The target is an IPT/TIG domain-containing protein from Rufibacter roseus, and the sequence used here may cover only part of it.

Target sequence: MKPHFCPLKTTLSKGFKFLPYVIILLVMMASSSFKAQAQAPVVSSFTPTSGPVGTVVTVTGAYFTADGGLLFYDESGQYVYADNYQFISSTEVRGQVPASAVTGPIAVENDVDITDSGTNFTVTVPAPTITSLTPDAGP

The site was a surface of strands and loops mixing aromatic and acidic side chains, together with a hydrophobic stretch near the target's N-terminus. The binder was an 87-residue minibinder with four helices.

Starting design: SFEKDLELFLRGDKNPELLKKIQRKVRRIYSEAYKEHLKKNGERLDKKEGRKLMAKAFREYLEKNRDKYPEELREKIEEALEELEKQ

Predicted structure:
């Protein structure tokens, strides 16, 4: 079953183009909450602040949960889950830098929301030889 | 259930709690797919390729859960995935 209505604005669904197709795109690409809820995670600090793939990072904060997650920024602009997430307490979690991680903020997820660190974790990976000048503008 | 949450959202329910549940599920699907991609291919993806991976992964999820999604709902989701891939 493949309804290929080529353009974004398919004429066949014109009667409900206000439906959330655009919102689905935002949902799939959204990375963080903008409004802190009382139970959203708090990210206070993390250590170490840099390291290669596989590094165990310990995050200190509040409202962490066992069914949550520690996440790292990837090159596609999304967060990916750390390997081997460890819930220590509501104020401390650990996880290993996953293979897809690049330098960027980290985030902690609980059952209510996701909160980023506000500061970057630096991934130290061997630079590929294709280090052509991808525009070096930061985000 | 997630399929019910997604149906409500697509029918116009813009509940912020519902949106956060959908986002969490999407993050989980994407992250698992990227992990498998790296195991298989060893190559990191740029932003456009990441969107294609997400769309592919969500299609696989829908196929595995075909009995939980009415055809018209699946068609609307497919339209959104095609748009995601074009960005």
């Amino acid at each position: 079953m493949k309804p290929h209505f080529c353009p974004l604005k398919t004429t066949l669904s014109k009667g409900f183009k206000f439906l959330p197709y655009v919102i689905i795109l935002l949902v799939m690409m959204a990375s963080s909450s903008f409004k802190a809820q009382a139970q959203a995670p708090v990210v206070s600090s993390f250590t170490p602040t840099s390291g290669p793939v596989g590094t165990v990072v310990t995050v200190t904060g509040a409202y962490f949960t066992a069914d949550g997650g520690l996440l790292f920024y990837d090159e596609s602009g999304q967060y990916v889950y750390a390997d081997n997430y460890q819930f220590i307490s509501s104020t401390e979690v650990r996880g290993q830098v996953p293979a897809s991680a690049v330098t960027g903020p980290i985030a902690v997820e609980n059952d209510v929301d996701i909160t980023d660190s506000g500061t970057n974790f630096t991934v130290t990976v061997p630079a590929p030889t294709i280090t052509s000048l991808t525009p070096d503008a930061g985000p | 259930s997630f399929e019910k949450d997604l149906e409500l959202f697509l029918r116009g329910d813009k509940n912020p709690e519902l949106l956060k549940k959908i986002q969490r599920k999407v993050r989980r699907i994407y992250s698992e797919a990227y992990k498998e991609h790296l195991k298989k291919n060893g190559e990191r993806l740029d932003k456009k390729e990441g969107r294609k991976l997400m769309a592919k992964a969500f299609r696989e999820y829908l196929e595995k859960n075909r009995d939980k999604y009415p055809e018209e709902l699946r068609e609307k989701i497919e339209e959104a995935l095609e748009e995601l891939e074009k960005q």

All structures and outcomes described here were computed, and none was measured. In the starting model, the binder's second helix lay across the target's Val80 and Tyr81, with charged side chains reaching its Asp83, Glu109 and Asp113. Parts of all four helices touched the hydrophobic stretch, mainly from Ile23 to Met29. Each mutant was made from the working design, meaning the best so far, and compared with it.

## Mutant 1: Leu38 and Glu83

The changes were Leu38 to Thr and Glu83 to Ile. The binder's Leu38, in the second helix, had rested against the target's Ala99 and Ser100, while Glu83, in the fourth, had touched the target's Leu25.

The predicted binding outcome was a large loss. No reliable pose emerged, and the starting design was kept. Threonine is shorter than leucine, and both new residues are β-branched, which tends to disfavor helices. Either could have been responsible.

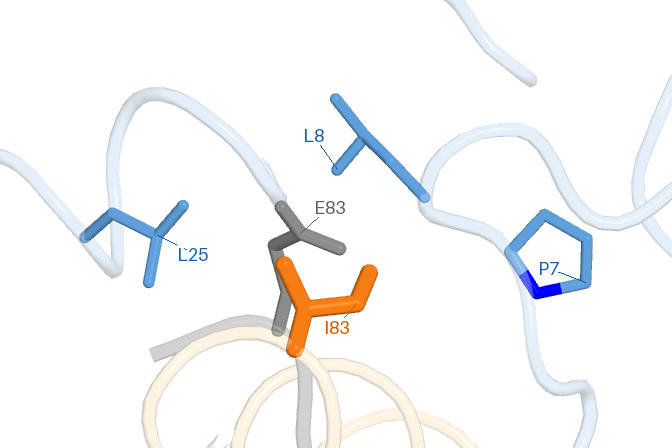
Glu83 to Ile, overlaid on the earlier pose near the target's Pro7, Leu8 and Leu25, with the old side chain gray, the new one orange and target residues blue. Here and below, any dashes link polar atoms that lie close in one sampled model; the discussion ignores those that don't recur across predictions.

## Mutant 2: Gln23 and Arg44

The changes were Gln23 to Glu and Arg44 to Glu. Gln23, in the second helix, had lain against the target's Val27. Arg44, in the following loop, had hydrogen-bonded to the target backbone at Ala99 and Ala101.

Carrying both, the modelled complex appeared far less stable than with the working design. It had no dependable pose, and the pair was dropped. Glutamate cannot replace arginine as a donor to backbone carbonyls, and extra negative charge may suit this acidic site poorly, but the two effects were not separated.

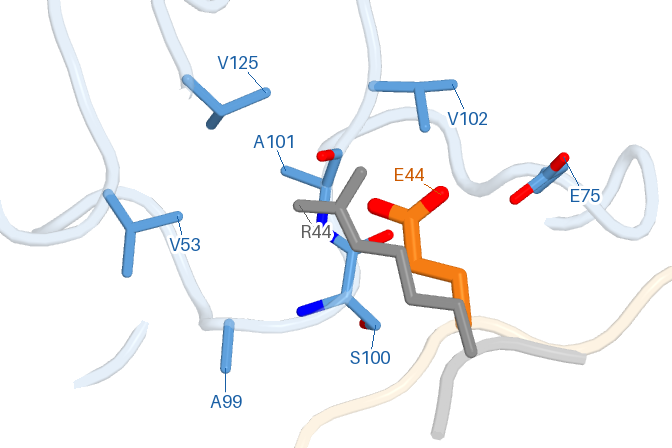
Arg44 to Glu, overlaid on the earlier pose beside the target's Ala99, Ser100 and Ala101.

## Mutant 3: Arg51 and Met54

The changes, both in the third helix, were Arg51 to Lys and Met54 to Tyr. Arg51 had touched the target's Met29, and Met54 had made no consistent contact.

With these made, recognition of the target was predicted to improve greatly, and this became the working design. The pose shifted: Tyr54 met the target's Gln78, Lys51 grazed its Ser76, and the binder's Arg27 gained contact with target Tyr79 and Tyr81. Some contacts went, including the hydrogen bond from binder Tyr30 to Ser76. A broad ring against Gln78 and better seating of Arg27 could explain the gain, though neither change could be credited alone.

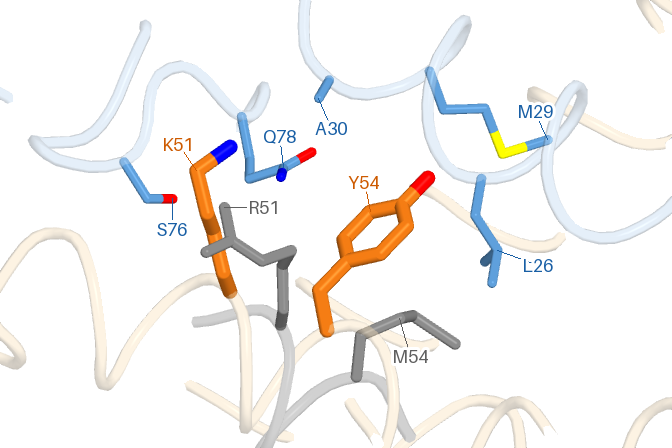
Met54 to Tyr and Arg51 to Lys, with the target's Met29, Ser76 and Gln78.

## Mutant 4: Glu78

The change was Glu78 to Lys, in the fourth helix, where the glutamate had no steady contact with the target.

On evaluation, this binder was predicted to bind more strongly than the working design, and it was carried forward. Lys78 made no steady contact either, but the pose moved, bringing binder Phe9, Leu10 and Pro16 against target Val27, Ile23 and Phe34, respectively. The benefit was presumably indirect, perhaps from that repositioning or from a more positive binder facing an acidic site.

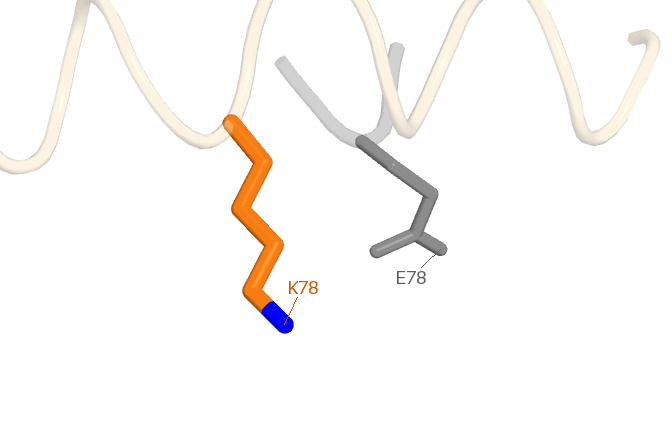
Glu78 to Lys, with the old binder overlaid on the new pose and no target residue near enough to draw.

## Mutant 5: Leu19

The change was Leu19 to Phe. This leucine in the second helix had nestled against the target's Leu26, Val27 and Phe34.

With phenylalanine in place, the binder plausibly bound worse, according to the prediction, and leucine was retained. Phe19 kept Val27 and Phe34 but lost Leu26, and in the shifted pose binder Phe9 parted from target Ile23, Leu26 and Val27. The rigid ring may have fitted this hydrophobic cluster less well than leucine did.

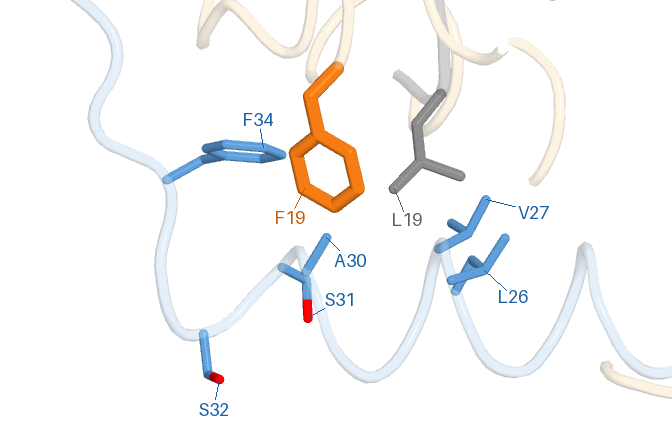
Leu19 to Phe, with the target's Leu26, Val27 and Phe34.

## Mutant 6: Gln23

The change was Gln23 to Met. By this stage the glutamine hydrogen-bonded to the backbone of the target's Leu26 and touched the target's Val27 and Ser31.

This binder fell far short of the working design in predicted binding and was set aside. It could not be placed with confidence. Methionine is similar in size but lacks the amide, suggesting that hydrogen-bond donation mattered in this pose. The glutamate tried earlier also lacked that donor, although it came with a second change.

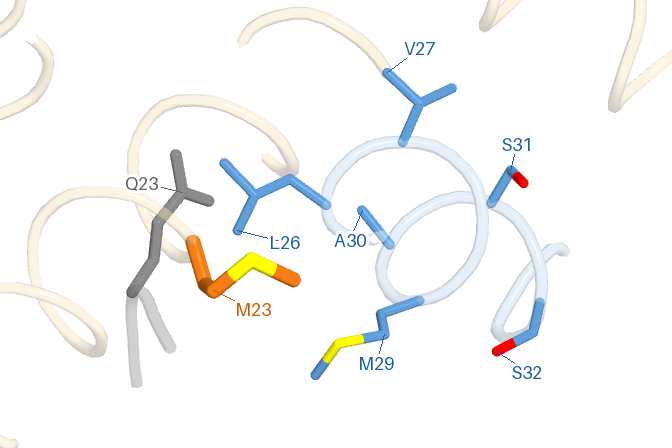
Gln23 to Met, with the target's Leu26, Val27 and Ser31.

## Mutant 7: Leu81

The change was Leu81 to Asp, in the binder's fourth helix. The leucine had leaned on the target's Ile24 and Met28.

Against the working design, the computed outcome was a loss, so leucine stayed. Asp81 held no steady contact, and as the pose moved, binder Phe9 and Leu19 both left the target's Leu26. A short, charged side chain was probably a poor partner for these nonpolar residues, and it may also have weakened the helix.

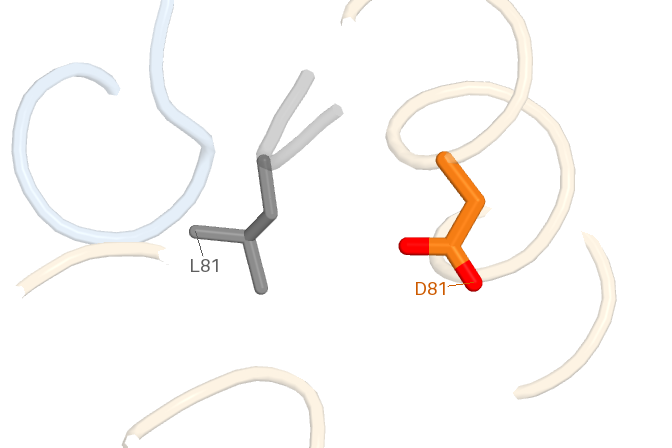
Leu81 to Asp, with the old binder overlaid on the new pose and no target residue near enough to draw.

## Mutant 8: Tyr34

The change was Tyr34 to Gly. The ring, projecting from the second helix, had lain against the target's Asp74 and Ser100.

With glycine there, the predicted complex looked much less stable, and the change was discarded. No trustworthy pose remained. Glycine removes the whole side chain and makes a helix more flexible, so both lost packing and a looser binding helix were plausible causes.

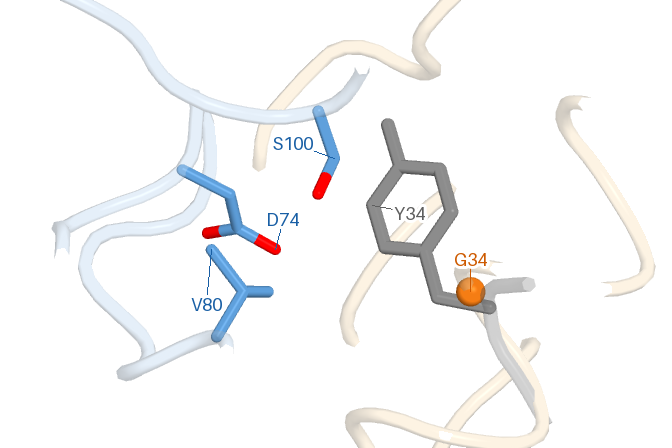
Tyr34 to Gly, overlaid on the earlier pose with the target's Asp74, Val80 and Ser100.

## Mutant 9: Leu19 and Ala55

The changes were Leu19 to Ile and Ala55 to Leu. Leu19 had contacted the target's Leu26, Val27 and Phe34, while Ala55, in the third helix, had only brushed its Met28.

Recognition was expected to deteriorate with this pair, and neither was kept. Ile19 retained only Phe34, and Leu55 just reached Val27. Binder Gln23 lost its hydrogen bond to Leu26, and new contacts elsewhere apparently did not compensate. Both replacements of Leu19 thus gave up Leu26, hinting that leucine's shape mattered, though Leu55 may have contributed here.

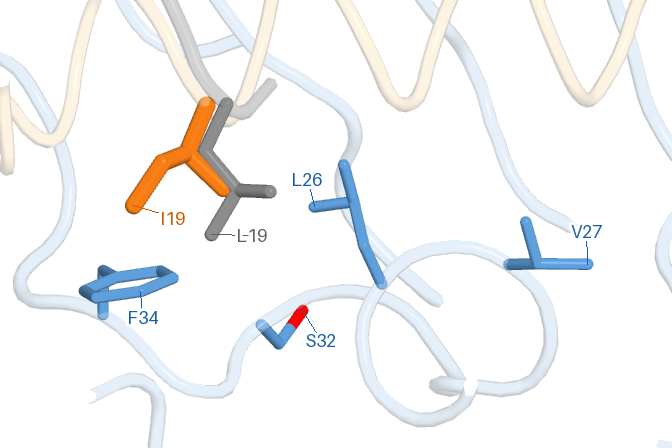
Leu19 to Ile, with the target's Leu26, Val27 and Phe34.

## Mutant 10: Phe58

The change was Phe58 to Trp, in the third helix. The phenylalanine had sat against the target's Val27 and Met28.

Once evaluated, the mutant was predicted to bind more weakly, leaving the working design unchanged. Trp58 found no lasting contact, and binder Phe9, Leu10 and Pro16 lost contacts with the target's N-terminal region. The larger ring probably could not occupy the same space.

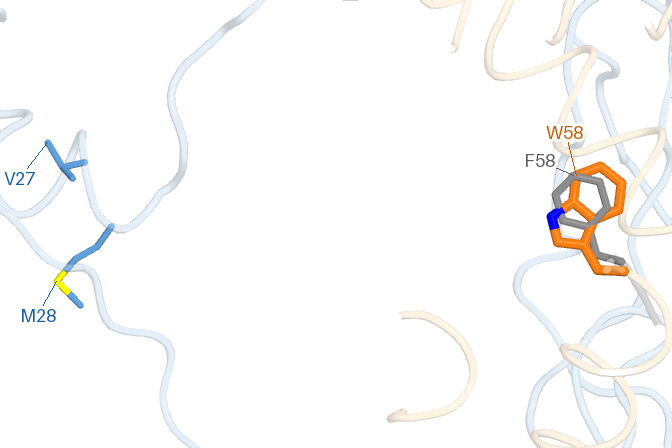
Phe58 to Trp, with the target's Val27 and Met28.

## Mutant 11: Arg11

The change was Arg11 to Gly, in the loop after the first helix. The arginine had no regular contact with the target.

The prediction suggested poorer binding with glycine in place, and arginine was kept. Gly11 made no steady contact either. The pose shifted, taking binder Phe9 off target Ile23 and Val27 while binder Tyr54 and Phe58 picked up Val27 and Ile23. These exchanges did not clearly explain the loss, which may have reflected a looser loop or reduced positive charge.

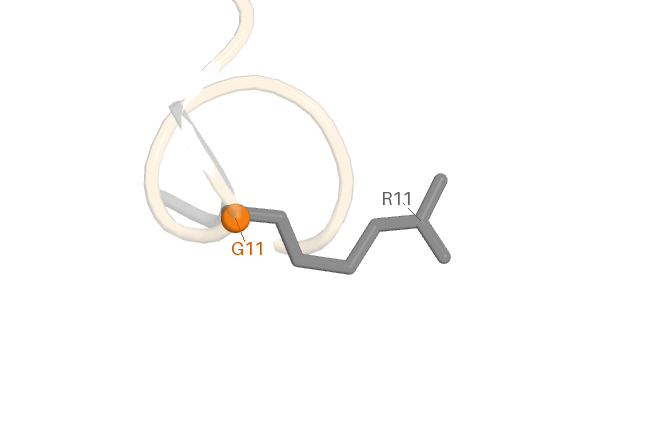
Arg11 to Gly, with no target residue near enough to draw.

## Mutant 12: Ala57

The change was Ala57 to Leu, in the third helix, where the alanine had no consistent target contact.

This binder outperformed the working design in predicted binding and replaced it. Leu57 itself made no steady contact, but the pose changed. Binder Ser1 met the target's Tyr73, and Phe2 formed a backbone-to-backbone hydrogen bond with target Gly77 and touched target Gln78. Meanwhile, binder Phe9 left Ile23, Leu26 and Val27, so those contacts were evidently dispensable in this pose. Leucine may have altered packing within the binder, presenting its N-terminus to the target's strands.

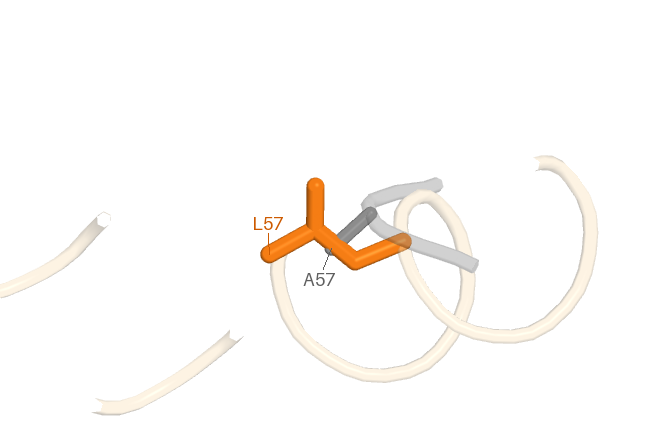
Ala57 to Leu, with no target residue near enough to draw.

## Mutant 13: Arg27 and Tyr34

The changes were Arg27 to Val and Tyr34 to Leu, both in the second helix. Arg27 had stretched along the target's Leu71, Tyr79, Tyr81 and Ile114 and formed a salt bridge with its Glu109. Tyr34 had covered target Asp74 and Ser100.

The predicted outcome was a heavy loss, and both changes were rejected. There was no credible pose. Valine offers neither arginine's reach nor its charge, and leucine lacks tyrosine's flat ring. Since glycine at position 34 had already been damaging alone, the loss could not be pinned on Arg27.

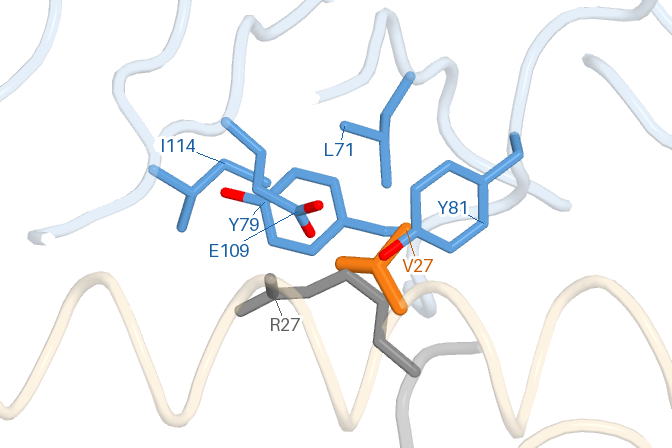
Arg27 to Val, overlaid on the earlier pose with the target's Leu71, Tyr79, Tyr81, Glu109 and Ile114.

## Mutant 14: Gly50

The change was Gly50 to Leu. This glycine in the third helix had made only glancing contact with the target's Ser76 and Gln78.

Carrying leucine, the complex appeared far less stable in the model, so glycine remained. Leu50 pressed against target Asp74, Glu75 and Ser76, and the pose shifted. Binder Tyr34 gained a hydrogen bond to Glu75, but Ser1 and Phe2 lost their hold on target Tyr73, Gly77 and Gln78. A bulky nonpolar group against this polar turn probably displaced the binder, despite adding local contacts.

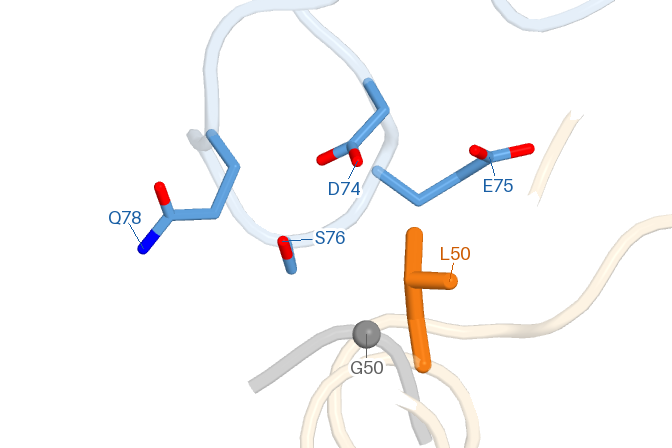
Gly50 to Leu, with the target's Asp74, Glu75, Ser76 and Gln78.

## Mutant 15: Lys47

The change was Lys47 to Arg, in the third helix. The lysine had rested on the target's Ser76.

Recognition was predicted to continue essentially unaltered, and the working design kept its lysine. Arg47 touched the same serine, suggesting that either long, positive side chain served.

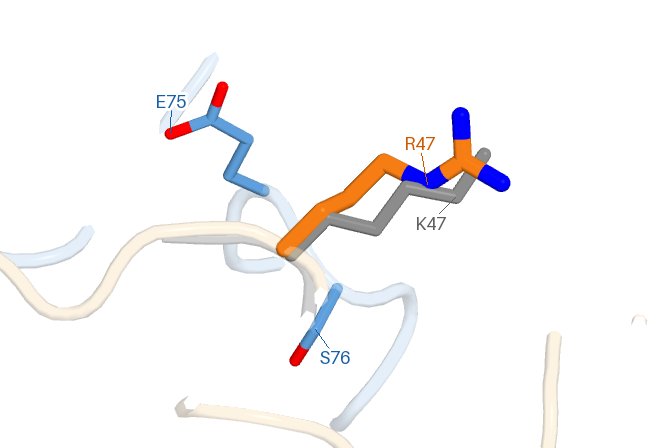
Lys47 to Arg, with the target's Glu75 and Ser76.

## Mutant 16: Arg28

The change was Arg28 to Glu, in the second helix. The arginine had hydrogen-bonded to the target's Asp67 backbone and to Tyr81, lain against that tyrosine, and formed a salt bridge with target Glu109.

When evaluated, this binder was predicted to bind far more weakly, and arginine was retained. No convincing pose was found. The reversal probably replaced attraction to Glu109 with repulsion while removing the hydrogen-bond donors.

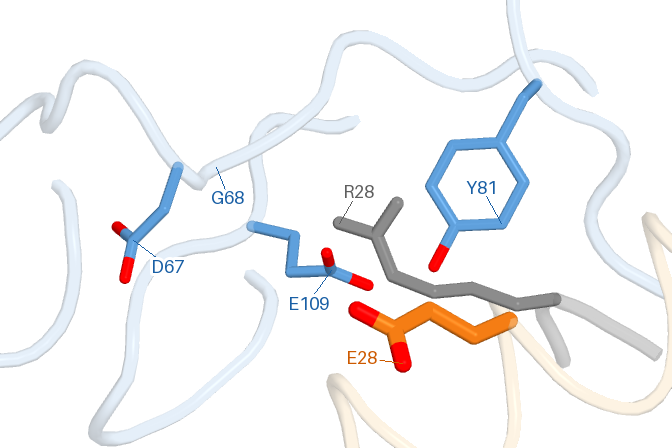
Arg28 to Glu, overlaid on the earlier pose with the target's Asp67, Gly68, Tyr81 and Glu109.

## The resulting design

The best design was mutant 12, carrying Arg51 to Lys, Met54 to Tyr, Ala57 to Leu and Glu78 to Lys. It was predicted to bind far better than the start, with a confidently modelled interface that no longer included the target's hydrophobic N-terminal stretch.

Final design: SFEKDLELFLRGDKNPELLKKIQRKVRRIYSEAYKEHLKKNGERLDKKEGKKLYAKLFREYLEKNRDKYPEELREKIKEALEELEKQ

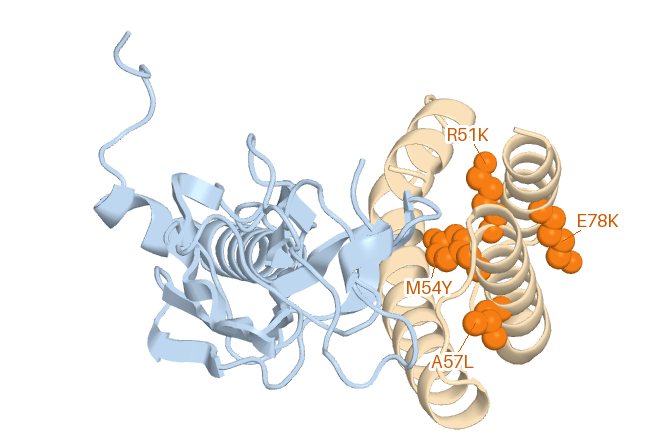
The whole final complex, with the target pale blue, the binder pale orange and side chains that differ from the start as orange spheres.

## What the predictions favored

The predictions favored a second helix presenting long, positive side chains to the target's acids: Arg24, Arg27 and Arg28 around Glu109, Lys20 at Asp113, and Lys35 at Asp83. Of these, only Arg28 was tested alone. They also favored binder tyrosines at position 34, against Asp74 and Ser100, and at position 54, against Gln78, although the latter arrived together with Lys51. Binder Tyr30 and Ser31 supplied hydrogen bonds to target Asp74 and the Tyr81 backbone, while Leu38 and Arg44 held the loop around target Ala99.

At the edges, the models favored glycine at binder position 50, accepted lysine or arginine at 47, and placed the binder's N-terminus against target Gly77 and Gln78. Leu57 and Lys78 helped without steady target contact. Binder Leu19, Gln23, Phe58 and Leu81 were preferred to their replacements, but those tests concerned an earlier pose that used the hydrophobic stretch.

The predictions argued against negative charge facing Glu109, bulk against the Asp74 to Ser76 turn, and glycine in place of binder Tyr34 or Arg11. One like-charge pairing remained untested, with binder Glu7 close to the target's Asp113.